# Side-chain substitutions in an antibody Fv against an Acidimicrobiia thiamine-binding domain protein

A surface that mixes exposed hydrophobic groups with acidic and basic side chains poses a difficult chemical problem: a binder must cover the former without stranding the latter away from water. The thiamine-binding protein domain-containing protein of an Acidimicrobiia bacterium presented such a surface, spread over strands, loops and a helix. All structures and binding effects described here were predicted computationally, and none was measured.

Target sequence: MGIVHIEFFVEPFSEGSPGPHVEAAIAAFEDLGIATDVGPFATTAAGEPERLAQAVAVMIRDATQAGATRIALRLERPGLEPPDAPARAGDE

Starting Fv: VH: QVQLLQSGAELVRPGASVTLSCKASGYTFTSSIIHWVKQTPVRGLDWIGAFNPFAGRAASNQKVKGRAILTADKSSSTAYMELRSLTSEDSAVYYCTREGRFYHTYVWGTGTTVTVSS VL: DVLMTQTPLSLPVSLGGQASISCRSSQSLVHKYRKNDLEWYLQKPGQSPKLLIYKASNRASGVPDRFSGSGSGTDFTLKISRVETEDLGVYYCFQEFTVPLTFGGGTKLEIK

Predicted structure:
Amino acid sequence: MGIVHIEFFVEPFSEGSPGPHVEAAIAAFEDLGIATDVGPFATTAAGEPERLAQAVAVMIRDATQAGATRIALRLERPGLEPPDAPARAGDE
Amino acid sequence: QVQLLQSGAELVRPGASVTLSCKASGYTFTSSIIHWVKQTPVRGLDWIGAFNPFAGRAASNQKVKGRAILTADKSSSTAYMELRSLTSEDSAVYYCTREGRFYHTYVWGTGTTVTVSS
Amino acid sequence: DVLMTQTPLSLPVSLGGQASISCRSSQSLVHKYRKNDLEWYLQKPGQSPKLLIYKASNRASGVPDRFSGSGSGTDFTLKISRVETEDLGVYYCFQEFTVPLTFGGGTKLEIK
């Protein structure tokens, strides 16, 4: 089983004072033991696909109940692209 | 390799607007947040704002009072900052930066010098 | 706004010596789910800034271990052992904890 990265963003966006919908979204992951990296523009996490799917299901339910009007998320497998690698001419 | 190529130097008059561009390559454009940062010799580095291309949302510093409009074109992997109602205090070098939180890669663009001259 | 106060503004150092740079935030950078989003950058003359440290204490890829970051909450320190000529330039701390994001005023590291 491979680790998957998830990034999510919950609206309305409230900088500095996250609303109950943002806290519900984060809690959906943290309460399942999935650590989050919370920033002012998005939150990221990583985990096995099945555990992330469980967290996303809880996030959809709880964040929408708490007032979220939009949830944006993306999942990706970790890239093979190393940070700050030398330039590669002709990359796709 | 992640690269951010910024548009060339701008010479503009007070009261005008300028649009700066930041062309990204070497990564999936929607996987990162683009920040804009102003640099002057006196004040150093000042954060202007950020745009999240996957969420389609921007935030900006209150100091620019809605004068900065941050957008992007996903099809060309290019971020834009329009700065309106320029004054001489807007003369600076402007950088775009890519925030790659999963790999903690914060790549800075080449910078664009804006000169506002009466 | 979170004010980031860097000291000193100028730091003369001997080659091979040690340097210590302080960054103090006007508000704590620790919250229940958000912790110590504090970065250190080096800008060499004529170049764009480059990341040295993220989340207060983690070295970015490719950064030598003579750079170390420490601190939490409001008080943060960057230490540089065995200073080399390639380390000269202006160092900035930067908080990504709350909007507006803010930089410290910078510390110029120079040979005495």

Binder residues are marked HC (heavy chain) or LC (light chain) and numbered sequentially along each chain. Each candidate was made from, and compared with, the best design so far, termed the parent.

## HC R101L and LC E96D

In the starting design, HC Arg101 of CDR-H3 formed a salt bridge with target Asp37, while LC Glu96 of CDR-L3 grazed Pro40 and Phe41. The predicted outcome of replacing both was a gain of affinity, and the candidate became the parent.

In a shifted pose, HC Leu101 lay against target Glu7, Ala42 and Thr44, and LC Asp96 remained peripheral. HC Asn52 gained hydrogen bonds to target Glu7 and the Phe41 backbone. The new fit may have outweighed the lost salt bridges, although neither substitution was tested alone.

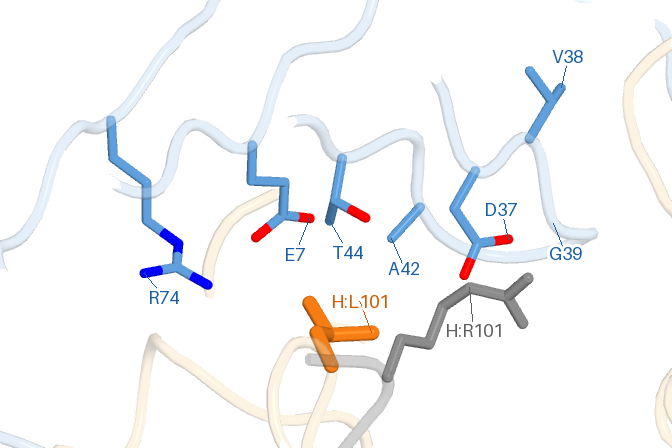
HC R101L near target Glu7, Asp37, Ala42 and Thr44, with the old side chain gray, the new one orange and target residues blue. Only one of the repeated predictions is pictured each time, with dashes for its possible hydrogen bonds; the description keeps to bonds found in a majority of the models.

## HC S31D, LC Y33F and LC T98V

HC Ser31 of CDR-H1 hydrogen-bonded to target Arg74 and Glu81, LC Tyr33 of CDR-L1 contacted Ile26, Glu30 and Val38, and LC Thr98 had no stable partner. The variant was thought to be about as able to bind as the parent, which was retained.

HC Asp31 paired with target Arg74 but approached Glu76, so attraction and repulsion may have cancelled. LC Phe33 kept the ring's packing, and LC Val98 reached target Glu15.

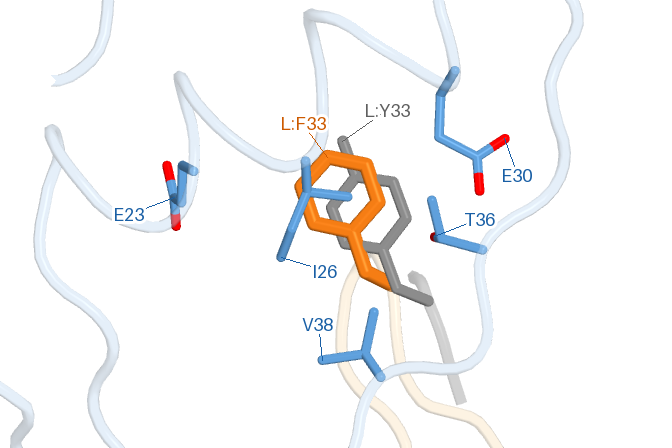
LC Y33F beside target Glu23, Ile26, Glu30 and Val38.

## HC A55G and LC V99I

HC Ala55 of CDR-H2 rested on target Phe9, and LC Val99 on Glu15 and Phe41. Our model estimated that these substitutions left binding essentially unchanged, and neither was kept.

LC Ile99 extended to target Pro40, whereas HC Gly55, lacking a methyl group, scarcely reached Phe9. One change possibly offset the other.

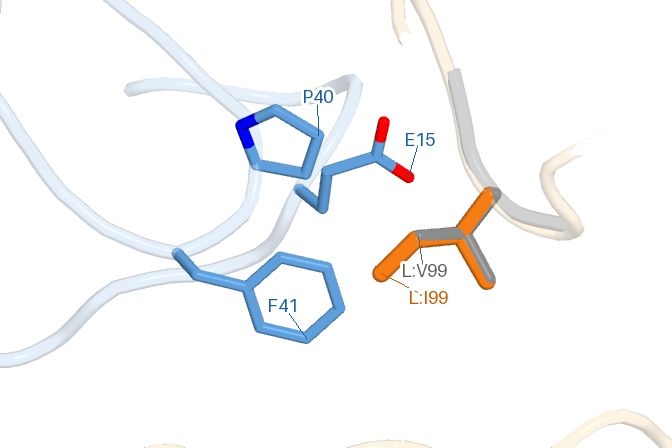
LC V99I with target Glu15, Pro40 and Phe41.

## HC A50R, HC Y103W and LC Y33D

HC Ala50 contacted target Phe41, HC Tyr103 lay against Glu81, and LC Tyr33 covered Ile26, Glu30 and Val38. The candidate was predicted to bind far less well than the parent and was discarded.

No reliable pose emerged, so new contacts could not be assigned. Arginine may have crowded target Phe41, and aspartate may have repelled Glu30, but the cause was not isolated.

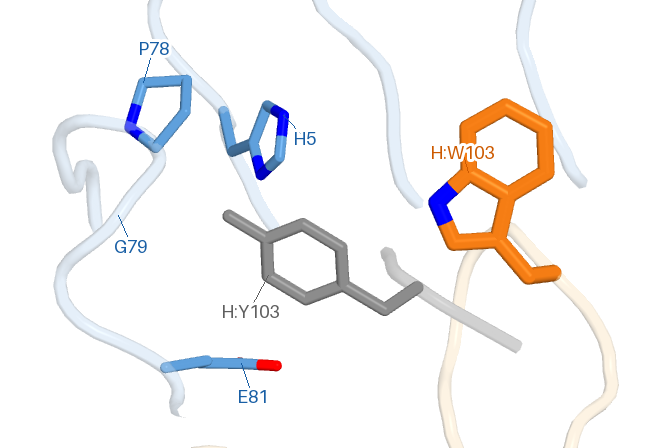
HC Y103W laid onto the parent's pose, near target His5, Pro78 and Glu81.

## HC Y103E

The HC Tyr103 ring, which lay against target Glu81, was next exchanged for an acid. Predicted binding improved, and the substitution was carried forward.

HC Glu103 made no persistent contact with the target, and no interaction appeared elsewhere. The contacts therefore did not explain the gain.

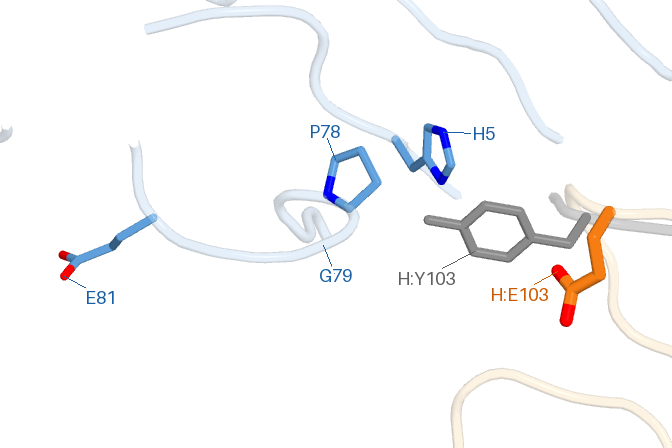
HC Y103E near target His5, Pro78, Gly79 and Glu81.

## HC R57S

HC Arg57 of CDR-H2 lay across target Phe9 and Phe13. The predicted outcome of shortening it was a large loss of affinity, so the parent stood.

HC Ser57 hydrogen-bonded to target Glu11, but the pose shifted, HC Asn52 lost its bonds to Glu7 and Phe41, and HC Ile33 left Phe41. In this background, arginine's long side chain probably supplied aromatic cover that serine and the neighboring asparagine could not replace.

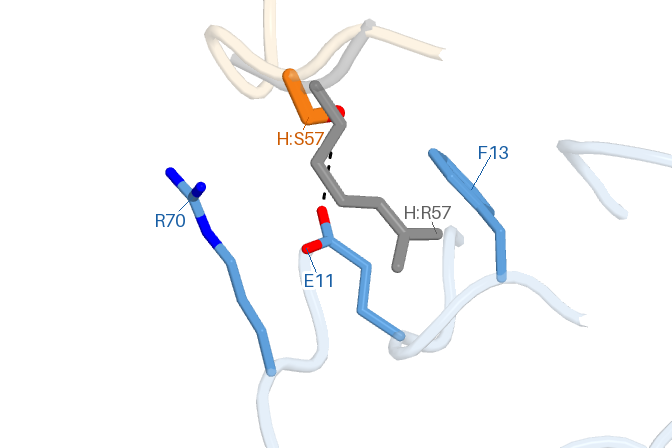
HC R57S near target Glu11, Phe13 and Arg70, with the parent laid onto the new pose.

## LC R34M, LC T98R and LC L101W

LC Arg34 contacted target Val38 and Gly39 and hydrogen-bonded to the Val38 backbone. LC Thr98 was unengaged, and LC Leu101 touched Phe41. The variant was thought to be much less able to bind and was set aside.

LC Met34 could not keep the hydrogen bond, and LC Arg98 only brushed target Gly16. LC Trp101 contacted Pro40 and Phe41, while HC His35 lost Phe41, suggesting that the bulky indole disturbed the packing around this target ring.

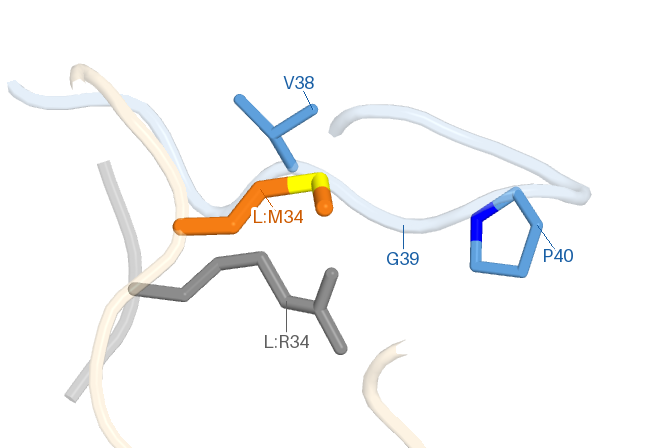
LC R34M beside target Val38, Gly39 and Pro40.

## HC N52M, HC R57S and LC T98Q

HC Asn52 hydrogen-bonded to target Glu7 and the Phe41 backbone, HC Arg57 covered Phe9 and Phe13, and LC Thr98 remained free. Our model estimated that the combination boosted binding, and it became the parent.

HC Met52 packed against target Phe9, Phe13 and Phe41, HC Ser57 bonded to Glu11 and Arg70, and LC Gln98 met Gly16. Serine had been unfavorable alone, so its effect depended on context. Plausibly, methionine took over the aromatic cover and freed position 57 for a polar role.

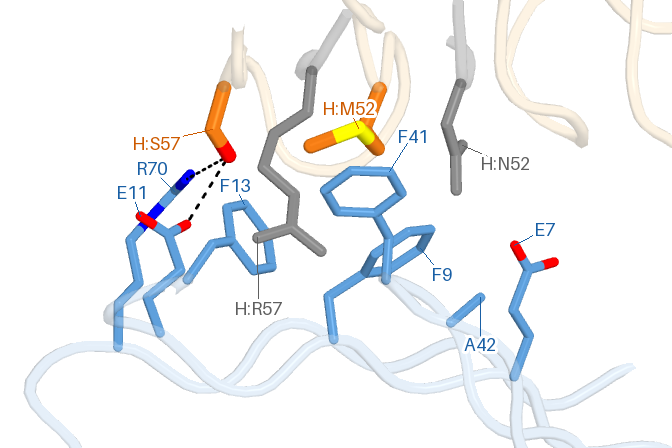
HC N52M and HC R57S among target Phe9, Glu11, Phe13, Phe41 and Arg70.

## LC Q98V and LC V99I

LC Gln98 touched target Gly16, while LC Val99 contacted Glu15 and Phe41 and made a backbone hydrogen bond with Gly16. The candidate was predicted to match the parent and was not adopted.

These contacts all survived, and LC Ile99 added target Pro40. The bond between backbones may have made this segment tolerant of modest side-chain changes.

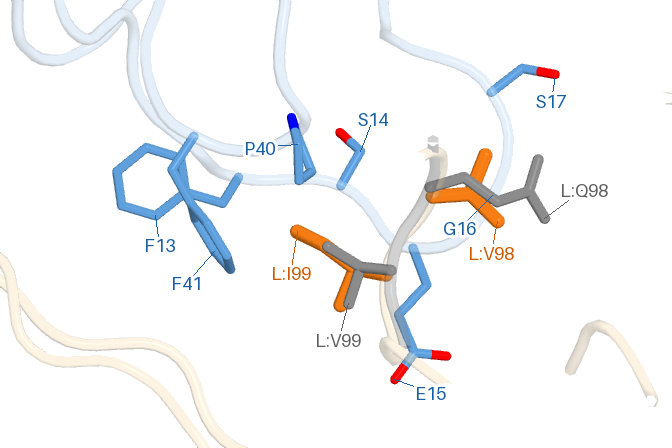
LC Q98V and LC V99I near target Glu15, Gly16, Pro40 and Phe41.

## HC I33T, HC M52N and HC L101R

HC Ile33 contacted target Phe9, HC Met52 spanned Phe9, Phe13 and Phe41, and HC Leu101 lightly touched Glu7 and Thr44. Predicted binding was impaired, and the parent was kept.

The pose moved, HC Thr33 barely reached target Phe9, and HC Asn52 retained only that ring. HC Arg101 formed salt bridges with target Glu7 and Glu76 but neared Arg74. The new ion pairs apparently failed to repay the lost hydrophobic packing.

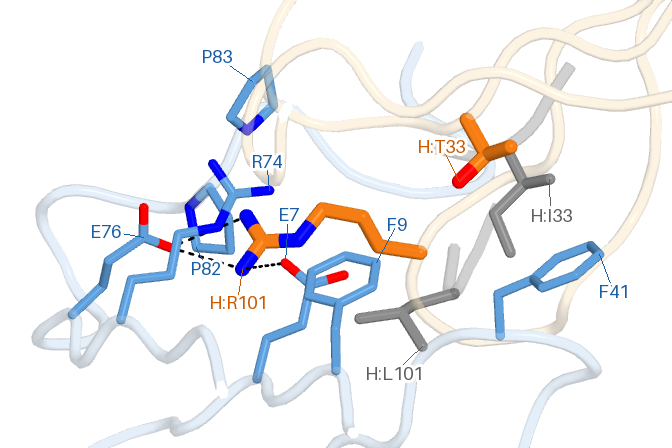
HC L101R and HC I33T near target Glu7, Phe9, Arg74 and Glu76.

## HC F54R, HC S57R and LC K55I

HC Phe54 lay on target Phe9, Ala72, Leu73 and Arg74, HC Ser57 bonded to Glu11 and Arg70, and LC Lys55 of CDR-L2 paired with Asp37. The predicted outcome was a large loss of affinity, and the candidate was dropped.

HC Arg54 and HC Arg57 paired with target Glu7 and Glu11 but approached Arg74 and Arg70, respectively. LC Ile55 lost contact with the target. Repulsion and the missing Asp37 salt bridge may both have contributed.

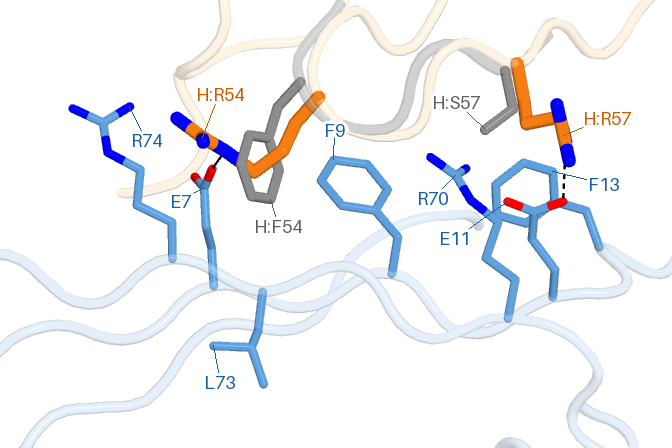
HC F54R and HC S57R among target Glu7, Glu11, Arg70 and Arg74.

## HC F54L, HC G56D and LC V99I

HC Phe54 again covered target Phe9 and Ala72 to Arg74, HC Gly56 had no steady partner, and LC Val99 engaged Glu15, Gly16 and Phe41. The variant was thought to be better able to bind and replaced the parent.

HC Leu54 kept most of the ring's contacts and added target Glu7, while HC Asp56 grazed Arg70. LC Ile99 added target Ser14 and Pro40, and HC Ile33 regained Phe41. Closer aliphatic packing was a plausible cause, although V99I had appeared in two neutral candidates and could not be credited alone.

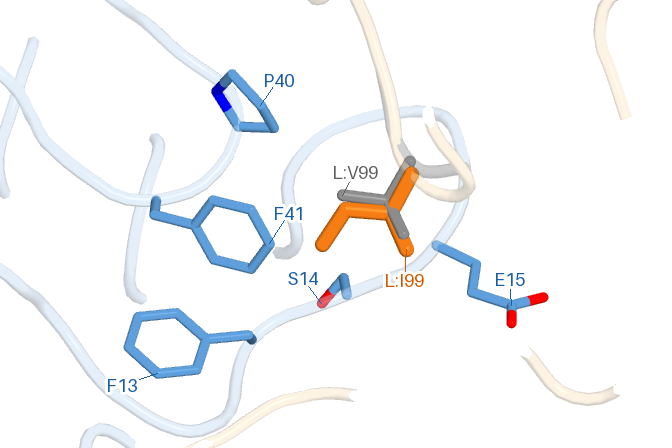
LC V99I against target Ser14, Glu15, Pro40 and Phe41.

## HC H104A and LC Y33K

HC His104 hydrogen-bonded to target Asp37, and LC Tyr33 rested on the helix at Ile26 and Glu30. Our model estimated no appreciable change in binding, so the parent remained.

HC Ala104 lost contact and LC Lys33 kept only target Glu30, but LC Lys32 gained a salt bridge with Glu23. This acidic helix appeared to accommodate positive charge, perhaps compensating for the losses.

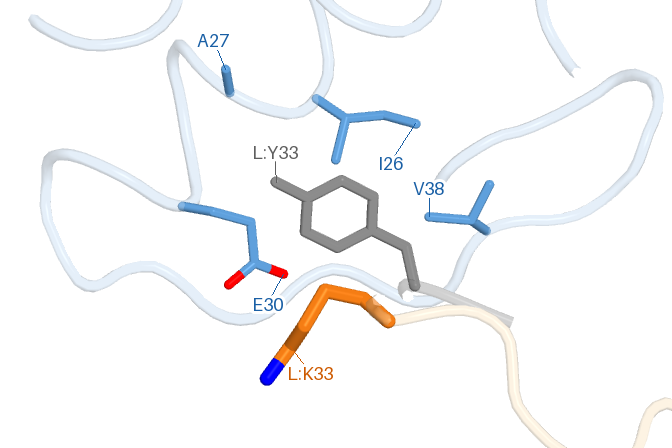
LC Y33K beside target Ile26, Ala27 and Glu30.

## HC T28N, HC S32G and HC D56G

These residues were peripheral: HC Thr28 grazed target Arg74, HC Asp56 grazed Arg70, and HC Ser32 had no stable contact. The candidate was predicted to outperform the parent and succeeded it.

HC Asn28 remained marginal, and neither glycine engaged the target. Elsewhere, HC Leu101 settled on target Thr44 and HC Phe102 on Glu7, while HC His104 released Asp37. An indirect adjustment of the loops was possible, but the substituted residues' own contacts offered no explanation.

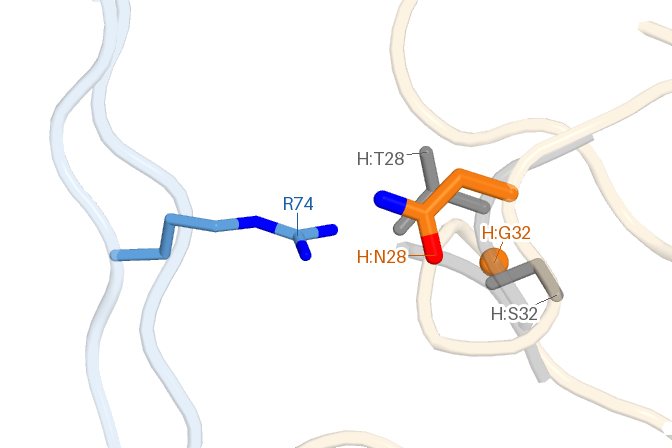
HC T28N and HC S32G near target Arg74.

## HC N28T and HC F102L

HC Asn28 lightly touched target Arg74, whereas HC Phe102 of CDR-H3 packed against His5, Ile6, Glu7 and Thr44. Predicted binding was impaired, and neither substitution was kept.

HC Thr28 stayed peripheral, while HC Leu102 lost the ring's contacts and only skimmed target Asp37. The strand surface probably needed a broad aromatic side chain, although position 28 could also have contributed.

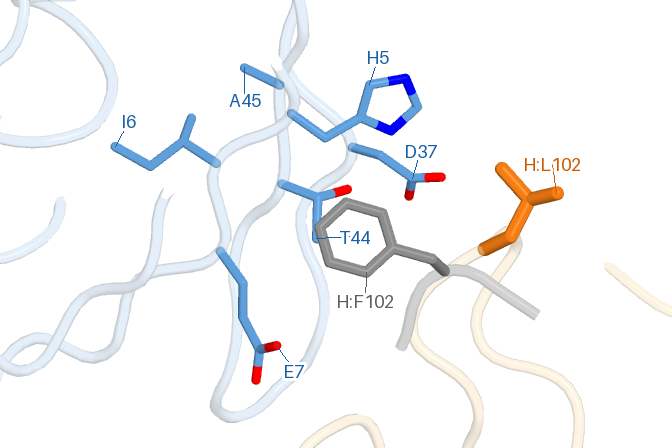
HC F102L near target His5, Ile6, Glu7, Asp37 and Thr44.

## HC M52Y

HC Met52 lay among target Phe9, Phe13 and Phe41. The predicted outcome of introducing tyrosine was a loss of affinity, and methionine was retained.

HC Tyr52 hydrogen-bonded to target Glu7 and contacted Phe9 and Ala42, but lost Phe13 and Phe41. HC Ile33 and HC Leu54 also left target Phe9. A flexible thioether evidently fitted this aromatic cluster better than a rigid ring.

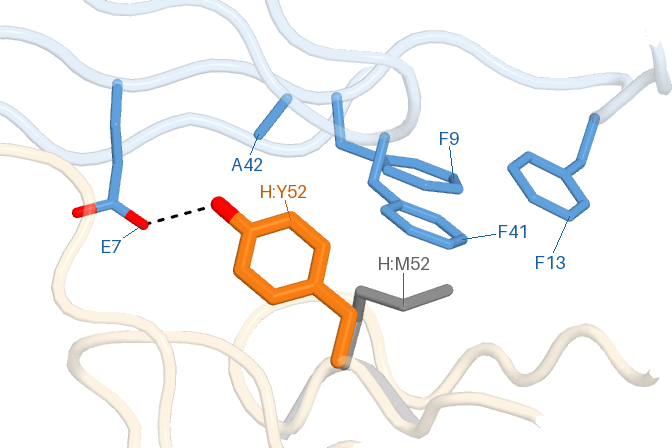
HC M52Y among target Glu7, Phe9, Phe13, Phe41 and Ala42.

## LC R34K, LC D37Y and LC L101P

LC Arg34 contacted target Pro18 and Val38, LC Asp37 grazed Val38, and LC Leu101 packed against Phe41. The variant was thought to be less able to bind and was not carried forward.

LC Tyr37 gained hydrogen bonds to target Asp37 and the Val38 backbone, but LC Lys34 lost Pro18. LC Pro101 scarcely reached target Phe41, and HC Ile33 lost it. Looser packing around that ring may have outweighed the new bonds.

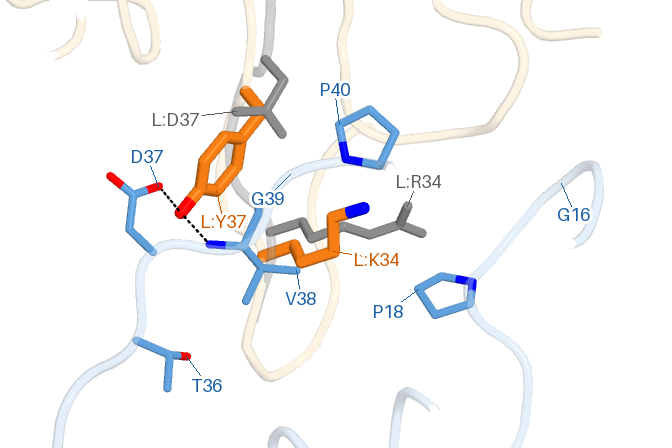
LC R34K and LC D37Y near target Pro18, Asp37 and Val38.

## The final design and the preferences of the site

The best design was the candidate that introduced HC T28N, S32G and D56G. It differed from the start by HC T28N, S32G, N52M, F54L, R57S, R101L and Y103E, and by LC E96D, T98Q and V99I. It was predicted to bind far better than the starting Fv, with a confidently modelled interface.

Final Fv: VH: QVQLLQSGAELVRPGASVTLSCKASGYNFTSGIIHWVKQTPVRGLDWIGAFMPLAGSAASNQKVKGRAILTADKSSSTAYMELRSLTSEDSAVYYCTREGLFEHTYVWGTGTTVTVSS VL: DVLMTQTPLSLPVSLGGQASISCRSSQSLVHKYRKNDLEWYLQKPGQSPKLLIYKASNRASGVPDRFSGSGSGTDFTLKISRVETEDLGVYYCFQDFQIPLTFGGGTKLEIK

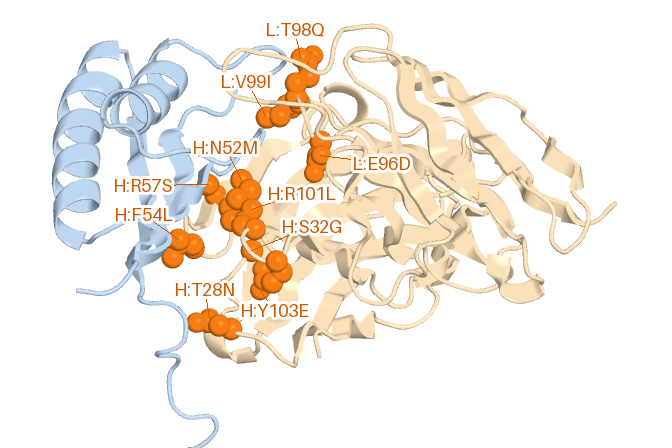
The final complex, with the target pale blue, the binder pale orange and side chains that differ from the start as orange spheres.

The predictions favored close, largely nonpolar packing around the target's phenylalanines. Target Phe41 was enclosed by HC Ile33, His35, Trp47, Ala50, Met52 and Ala59, together with LC Ile99 and Leu101. Flexible methionine at HC 52 also reached target Phe9 and Phe13, supported at Phe9 by leucine at HC 54 and alanine at HC 55. The strand surface around target His5, Glu7 and Thr44 suited leucine at HC 101 and an aromatic ring at HC 102.

Polar contacts bordered this core: HC Thr30 with target Arg74, LC Lys55 with Asp37, and the LC Ile99 backbone with Gly16. Serine at HC 57 served target Glu11, but was favored only in designs containing HC Met52. LC 33 and LC 98 tolerated several side chains.

With the caveat that most substitutions were tested in groups, the predictions argued against bulky rings at HC 52 or LC 101, against stripping cover from the target's phenylalanines, and against introducing arginine where a target acid lay close to a target arginine.